Q: The target is olivetolic acid cyclase from Cannabis sativa: MAVKHLIVLKFKDEITEAQKEEFFKTYVNLVNIIPAMKDVYWGKDVTQKNKEEGYTHIVEVTFESVETIQDYIIHPAHVGFGDVYRSFWEKLLIFDYTPRK

The starting binder is an antibody Fv: VH: DVQLQESGPSLVKPSQTLSLTCSVTGDSIRSFLWSWIRKFPGNRLEYMGYVLNPTYAIYNPSLKSRISITRDTSKNQYYLDLNSVTTEDTATYYCANDGEGYWGQGTLVTVSA VL: DIVLTQSPATLSVTPGNSVSLSCRASQSIRDGLHWYQQKSHESPRLLIKFASESLSGIPSRFSGSGSGTDFTLSINSVETEDFGMYFCQQPFSWPFTFGGGTKLEIK

Computed backbone of the complex, before any changes:
Amino acid sequence: MAVKHLIVLKFKDEITEAQKEEFFKTYVNLVNIIPAMKDVYWGKDVTQKNKEEGYTHIVEVTFESVETIQDYIIHPAHVGFGDVYRSFWEKLLIFDYTPRK
Amino acid sequence: DVQLQESGPSLVKPSQTLSLTCSVTGDSIRSFLWSWIRKFPGNRLEYMGYVLNPTYAIYNPSLKSRISITRDTSKNQYYLDLNSVTTEDTATYYCANDGEGYWGQGTLVTVSA
Amino acid sequence: DIVLTQSPATLSVTPGNSVSLSCRASQSIRDGLHWYQQKSHESPRLLIKFASESLSGIPSRFSGSGSGTDFTLSINSVETEDFGMYFCQQPFSWPFTFGGGTKLEIK
């Protein structure tokens, strides 16, 4: 069962637009490195209906199963990404779900 | 188009440090995984390590105490230092962005007295 | 470390015939396997990533299959330009490792 891994995030105030672009370019490239990651999309909140919560960006990753998410979590490129970039975000919300119609 | 080019000495004496440079054109090393891979005589390949932009490096445990991979983003270059070499380190050394399939042409380094 | 065992070590083939190259992993790597070609005096060229995903510009006669521990690179109707070394490589678990290679040579 395909699983969508959603990351809703707020960057710290000091993080520049150039740094955000570096963050997403680096993250998206993980799809070329980490076998478990099947697809990646990201975007900025365009309607701002939850502006007071402070979240501004979303990432969506596709996995083939919940089990393969663990392969991604422990992968050295993902661990390294976290080591470098966890200082960029103030907070995250993470959902993992199986799409239904 | 991404291009990678290895440069450095072709002959190194035992116990010295092997130092190589990878020059990258057509893309910035800030955003991608950049690695060093070597091919021994007899066609055995070894993944030595990589640097993940901006400053994360990871090394093969077989080389951990001897290897350093660093970068200079202003020059768009990354580097391999392999300390205390022996004749067993004789190999063709490649720099690569192997996830994207870009490899340098390779440089043969011979370790010999 | 995950050991990748390639077989056969050498494969002799007449151009026009089809072949299969084998790579076996010492433990499951799911679909985390790449196939490289290296011709004499050239750098390795990535043909297939993640077991079956062909790169742009790779001839359609190359295809990959398998998952878990057993993987196959298939070459339909081998051409003279295909002779050389073929390596499998796993990007699944650190340290990343390569197979010992299969030499594809003219019969």

Where do they meet?

A: Mostly on the target's helices. The heavy chain faces the stretch from Lys25 to Ile33 and the surface around Val84, while the light chain reaches Asn32, Pro35, Pro76 and an acidic patch at Glu67 and Asp71. Numbering runs sequentially along each chain, without an antibody scheme. All structures and binding outcomes here are computed predictions, not measurements.

Q: What does heavy I58N do? Ile58 only grazes the target's Pro76.

A: Predicted binding stays about the same. Asparagine grazes Pro76 too, so there is probably little contact to lose. The starting design remains the template, the best so far, from which each candidate is made.

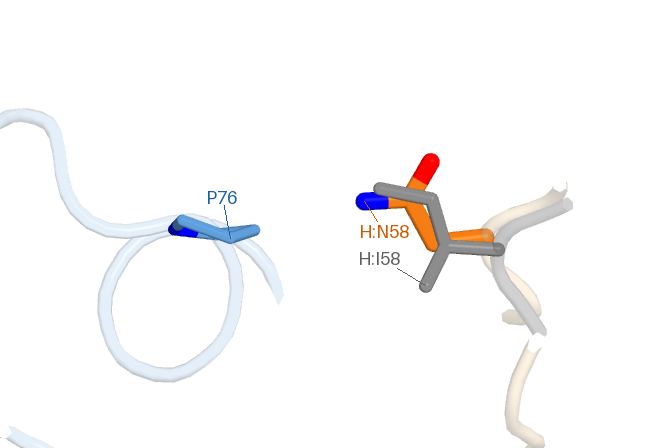
Heavy I58N beside target Pro76, with the old side chain gray, the new one orange and the target blue. The close-ups each come from a single predicted structure, whose polar contacts are dashed; the description keeps to bonds found in a majority of the models.

Q: And light D31N? Asp31 forms a salt bridge with target Lys38 but lies near the like-charged Glu64.

A: It makes no clear difference to predicted binding and is not kept. Asparagine brushes target Pro35 and Lys38. Losing an attraction and a repulsion together may balance out.

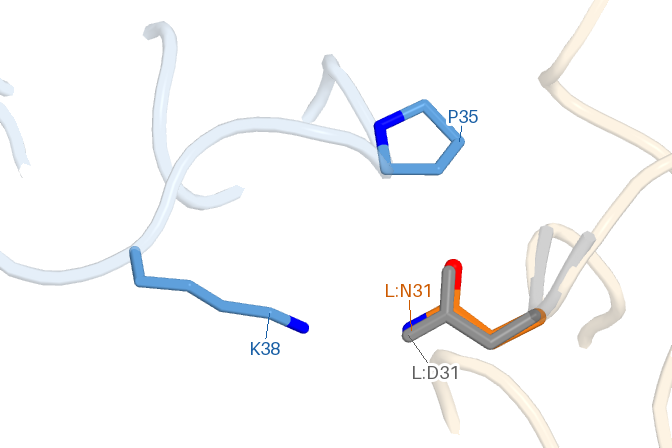
Light D31N with target Pro35 and Lys38.

Q: Heavy Leu33 rests against target Ile33. What about L33Y?

A: This substitution is predicted to improve binding and enters the template. Tyrosine still meets Ile33, reaches target Leu30 and Ala77, and hydrogen bonds to the Ala77 backbone. Its ring and hydroxyl seem suited to a nonpolar site between helices with a backbone partner available.

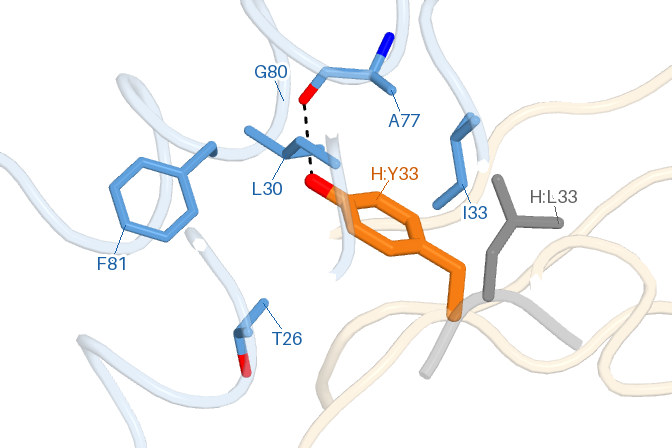
Heavy L33Y among target Leu30, Ile33, Ala77 and their neighbors.

Q: How does heavy F32K/light W94V fare? Phe32 lies against target Lys25 and Asn29, its backbone bonding to Thr26, and Trp94 covers target Pro76.

A: The pair is predicted to impair binding severely and is dropped. No reliable bound arrangement emerges. Repulsion from Lys25 or lost packing on Pro76 could be responsible, but their effects cannot be separated.

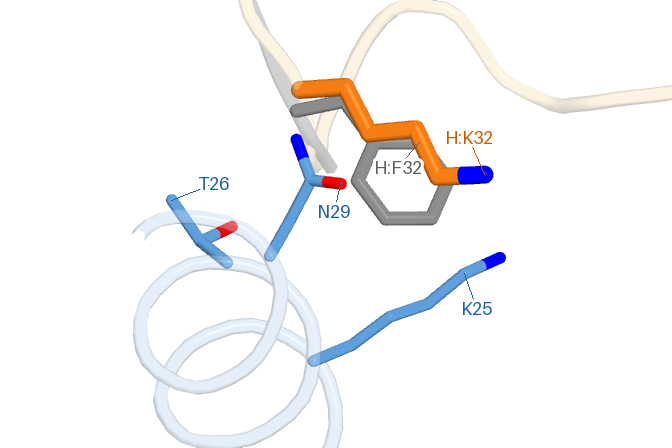
Heavy F32K with target Lys25, Thr26 and Asn29.

Q: Light Arg30 touches target Thr68 and makes a salt bridge with Asp71. What happens with R30S?

A: Binding is predicted to suffer greatly, so arginine stays. The candidate cannot be placed on the target with confidence. Serine is short and neutral, which suggests that this acidic patch needs arginine's reach, its charge or both.

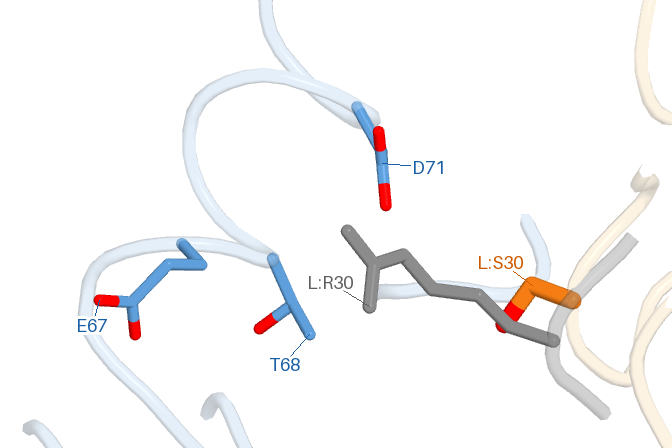
Light R30S with target Glu67, Thr68 and Asp71.

Q: What of light F92R, where Phe92 sits against target Pro35 and Asp71?

A: The prediction is sharply impaired binding, and the template stands. With no dependable pose, the reason is uncertain, but a positive charge near Asp71 apparently cannot replace the ring's packing.

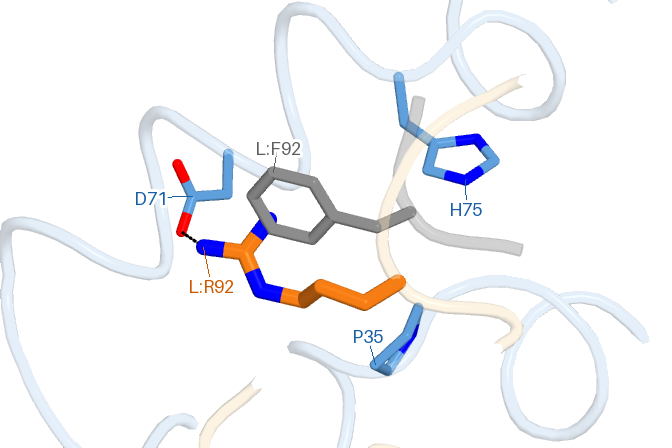
Light F92R with target Pro35, Asp71 and His75.

Q: Heavy Ser31 and Phe32 both contact target Lys25, and Phe32 also meets Asn29 and Thr26. What does S31A/F32G give?

A: It is predicted to improve binding, and both substitutions carry forward. Ala31 touches target Glu22 as well as Lys25, Gly32 retains the backbone hydrogen bond to Thr26, and heavy Tyr33 now reaches that threonine too. Smaller residues may let the loop settle closer, though neither can take sole credit.

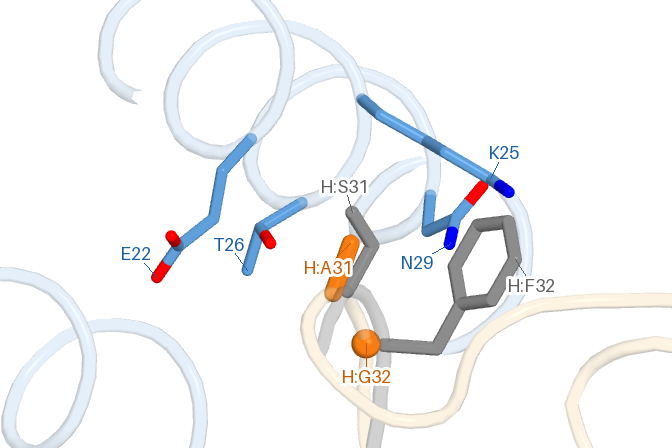
Heavy S31A/F32G with target Glu22, Lys25, Thr26 and Asn29.

Q: Heavy Ile58 still just brushes target Pro76. How about I58L?

A: Leucine is predicted to improve binding and joins the template. It packs properly against Pro76, perhaps because it branches farther from the backbone than isoleucine and is less polar than asparagine. The gain comes despite heavy Tyr50 losing a hydrogen bond to target Ala77 and light Arg30 losing its bridge to Glu67.

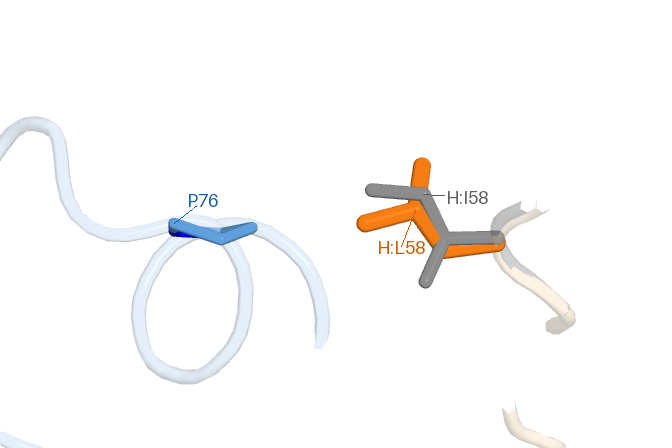
Heavy I58L beside target Pro76.

Q: And heavy D27R/Y50V? Asp27 pairs with target Lys25, while Tyr50 skims target Pro76 and Ala77.

A: Together they are predicted to impair binding badly, so neither is kept. The pose is unreliable. Turning a salt bridge into a repulsion is a plausible cause, but removing the tyrosine ring may matter too.

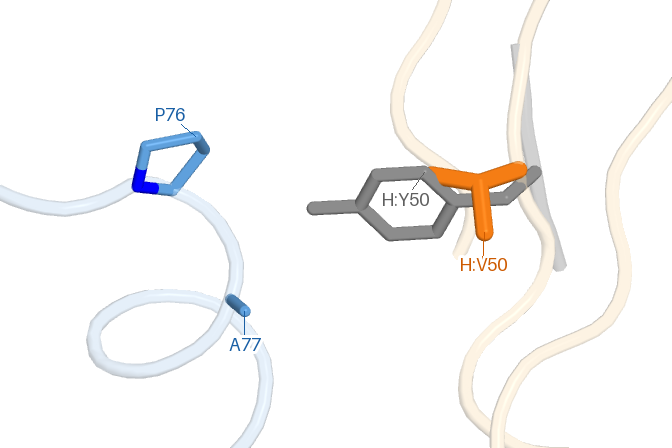
Heavy Y50V, laid onto the earlier design's pose, with target Pro76 and Ala77.

Q: What about heavy G32R/light R30N? Gly32 bonds through its backbone to target Thr26, and Arg30 holds target Thr68 and Asp71.

A: A large loss of binding is predicted, leaving the template as it is. No trustworthy pose results. Losing light Arg30 could be enough, judging by R30S, so the effect of heavy Arg32 is unknown.

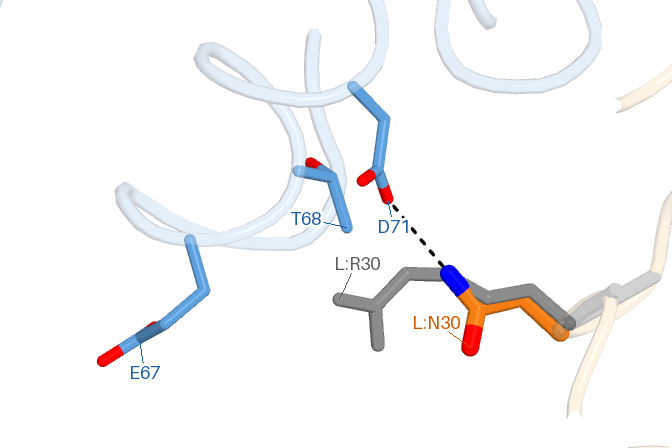
Light R30N with target Glu67, Thr68 and Asp71.

Q: Heavy Gly101 has no lasting target contact, and light Asp31 still pairs with target Lys38. What does heavy G101R/light D31N do?

A: Predicted binding is essentially unchanged, and neither is adopted. Arg101 finds no steady partner, and Asn31 again brushes target Pro35 and Lys38. Heavy Asp98 takes over from heavy Glu100 in hydrogen bonding to target Asn32, possibly an even trade.

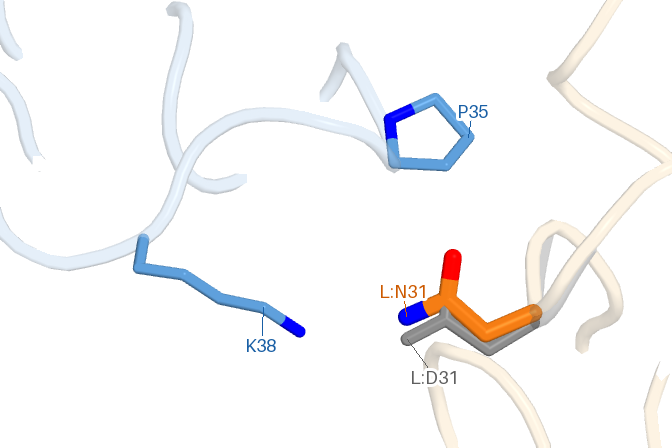
Light D31N near target Pro35 and Lys38.

Q: How does heavy A31T/light R30T compare? Ala31 contacts target Glu22 and Lys25, and Arg30 contacts target Thr68 and Asp71.

A: This candidate is predicted to impair binding and is set aside. Heavy Thr31 keeps alanine's partners, but light Thr30 only grazes target Pro35 and Asp71, and heavy Gly32 and Tyr33 lose hold of target Thr26. The missing salt bridge and a shifted heavy loop could both contribute.

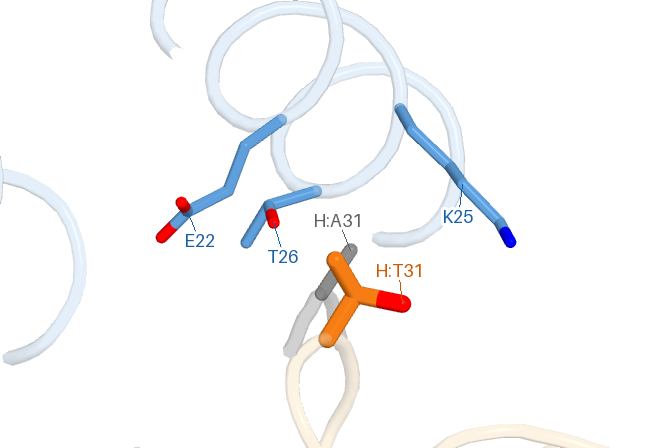
Heavy A31T with target Glu22, Lys25 and Thr26.

Q: The heavy chain has its own Arg30, resting on target Glu22. What about R30T there?

A: Binding is predicted to hold about level, so the template keeps arginine. Threonine makes only glancing contact with target Glu22 and Tyr85, suggesting that this arginine contributes little.

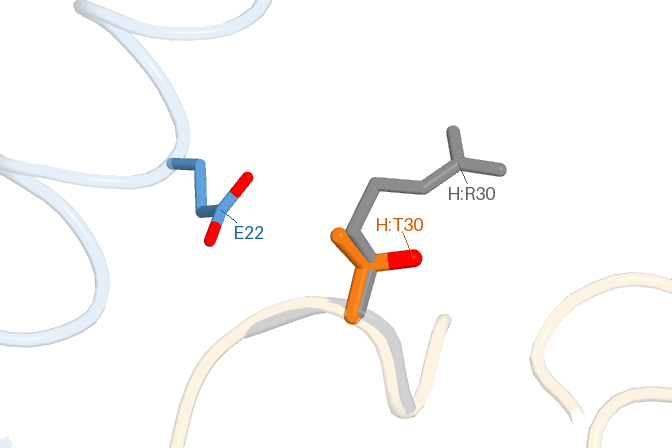
Heavy R30T beside target Glu22.

Q: Heavy Leu52 leans on target Val84. What does L52V do?

A: It is predicted to impair binding strongly, and leucine stays. Valine scarcely reaches target Thr26 and Val84. Although also hydrophobic, it is probably too short to fill the space.

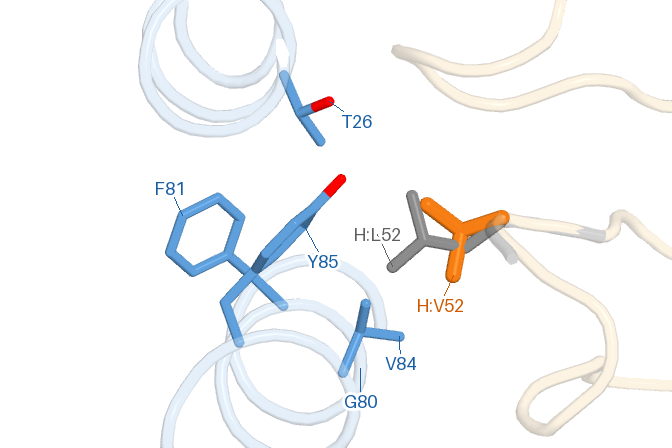
Heavy L52V with target Thr26, Gly80, Phe81, Val84 and Tyr85.

Q: Its neighbor, heavy Asn53, also contacts target Val84. And N53G?

A: Glycine is predicted to improve binding and becomes part of the template. It hardly touches Val84, so its own contacts do not explain the gain. It may allow the loop a more comfortable turn.

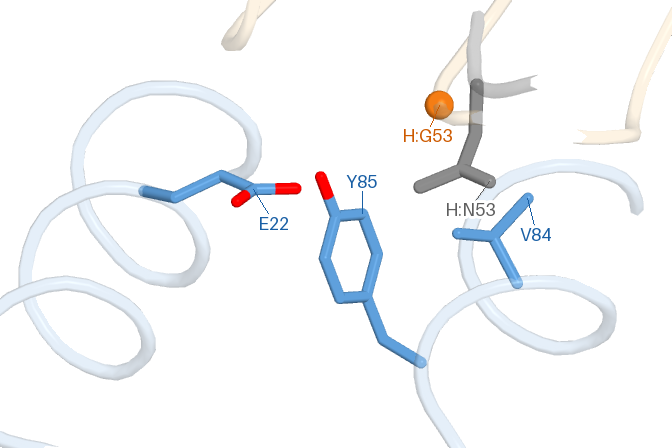
Heavy N53G with target Glu22, Val84 and Tyr85.

Q: Heavy Gly32 offers just its backbone bond to target Thr26. What happens with G32I?

A: The substitution is predicted to impair binding, so glycine remains. Isoleucine keeps that bond and adds packing on target Lys25 and Asn29, but heavy Arg30 loses target Glu22 and heavy Leu52 loses target Gly80. Bulk here may disturb the fit nearby.

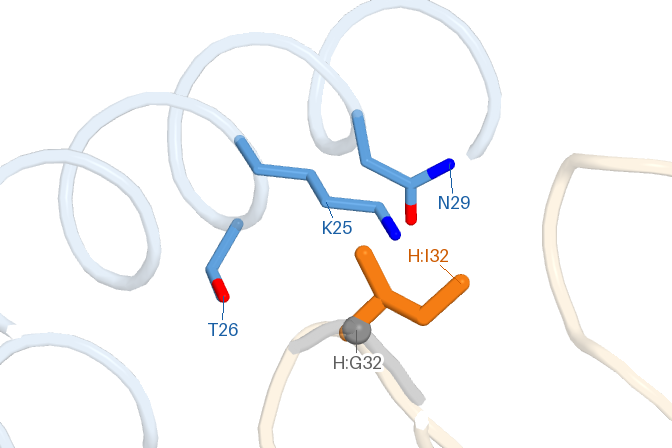
Heavy G32I with target Lys25, Thr26 and Asn29.

Q: What about light E53Q? Glu53 has no steady contact with the target.

A: No real change in binding is predicted, and it is not carried forward. Glutamine finds no partner either, so the charge here seems unimportant.

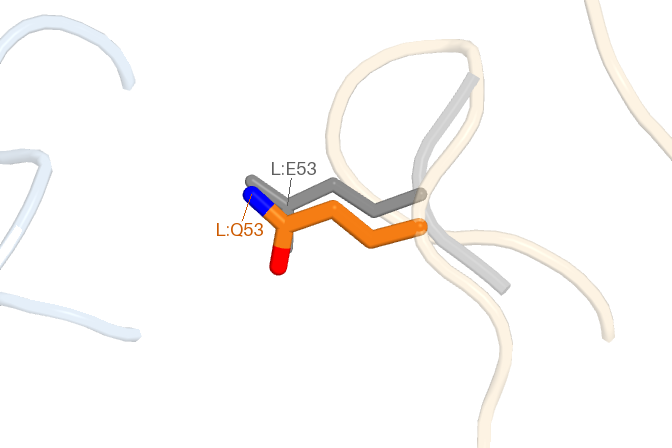
Light E53Q, with no target residue close enough to draw.

Q: Heavy Glu100 lies against target Asn29 and hydrogen bonds to Asn32. How does E100G fare?

A: Predicted binding is much the same, and the template is unchanged. Glycine gives up those contacts, which suggests they add little overall, perhaps because water serves these polar groups about as well.

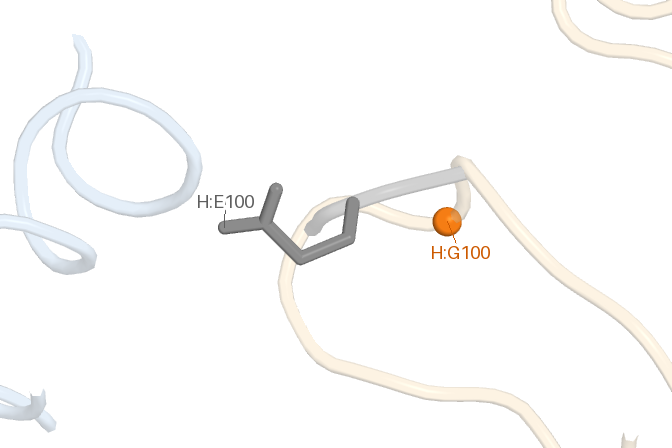
Heavy E100G, with the old binder laid onto the new pose and no target residue close enough to draw.

Q: Which design comes out best overall?

A: The one carrying heavy S31A/F32G/L33Y/N53G/I58L with the original light chain. It is predicted to bind far better than the start, with a confidently modelled interface: VH: DVQLQESGPSLVKPSQTLSLTCSVTGDSIRAGYWSWIRKFPGNRLEYMGYVLGPTYALYNPSLKSRISITRDTSKNQYYLDLNSVTTEDTATYYCANDGEGYWGQGTLVTVSA VL: DIVLTQSPATLSVTPGNSVSLSCRASQSIRDGLHWYQQKSHESPRLLIKFASESLSGIPSRFSGSGSGTDFTLSINSVETEDFGMYFCQQPFSWPFTFGGGTKLEIK

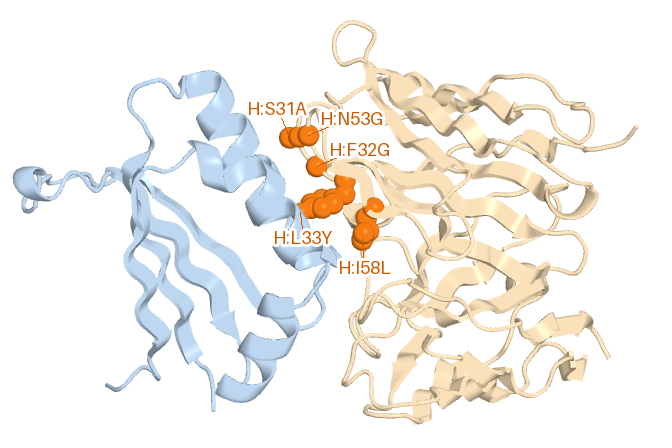
The final complex, with the target pale blue, the binder pale orange and side chains that differ from the start as orange spheres.

Q: What does this target want from a binder?

A: The predictions favor close nonpolar packing along its helices: heavy Tyr33 spanning target Ile33 and Ala77, heavy Leu52 on Val84, and heavy Leu58 on Pro76. Beside these, they favor small residues, with glycine at heavy 32 and 53. Alanine at heavy 31 fits that pattern, though its effect is never isolated.

On the light chain, they favor a long, positive Arg30 at target Asp71, with the aromatic Phe92 nearby. Light Trp94 on target Pro76 and heavy Asp27 at target Lys25 look worth keeping, on the weaker evidence of paired substitutions. Light Phe50 and Phe96 also line the interface but are untested.

The predictions argue against shortening heavy Leu52, adding bulk at heavy 32, putting a short neutral residue at light 30, or exchanging light Phe92 for arginine. Heavy Arg30 and Glu100 and light Asp31 and Glu53 appear more tolerant, since each can lose its charge with little change in predicted binding.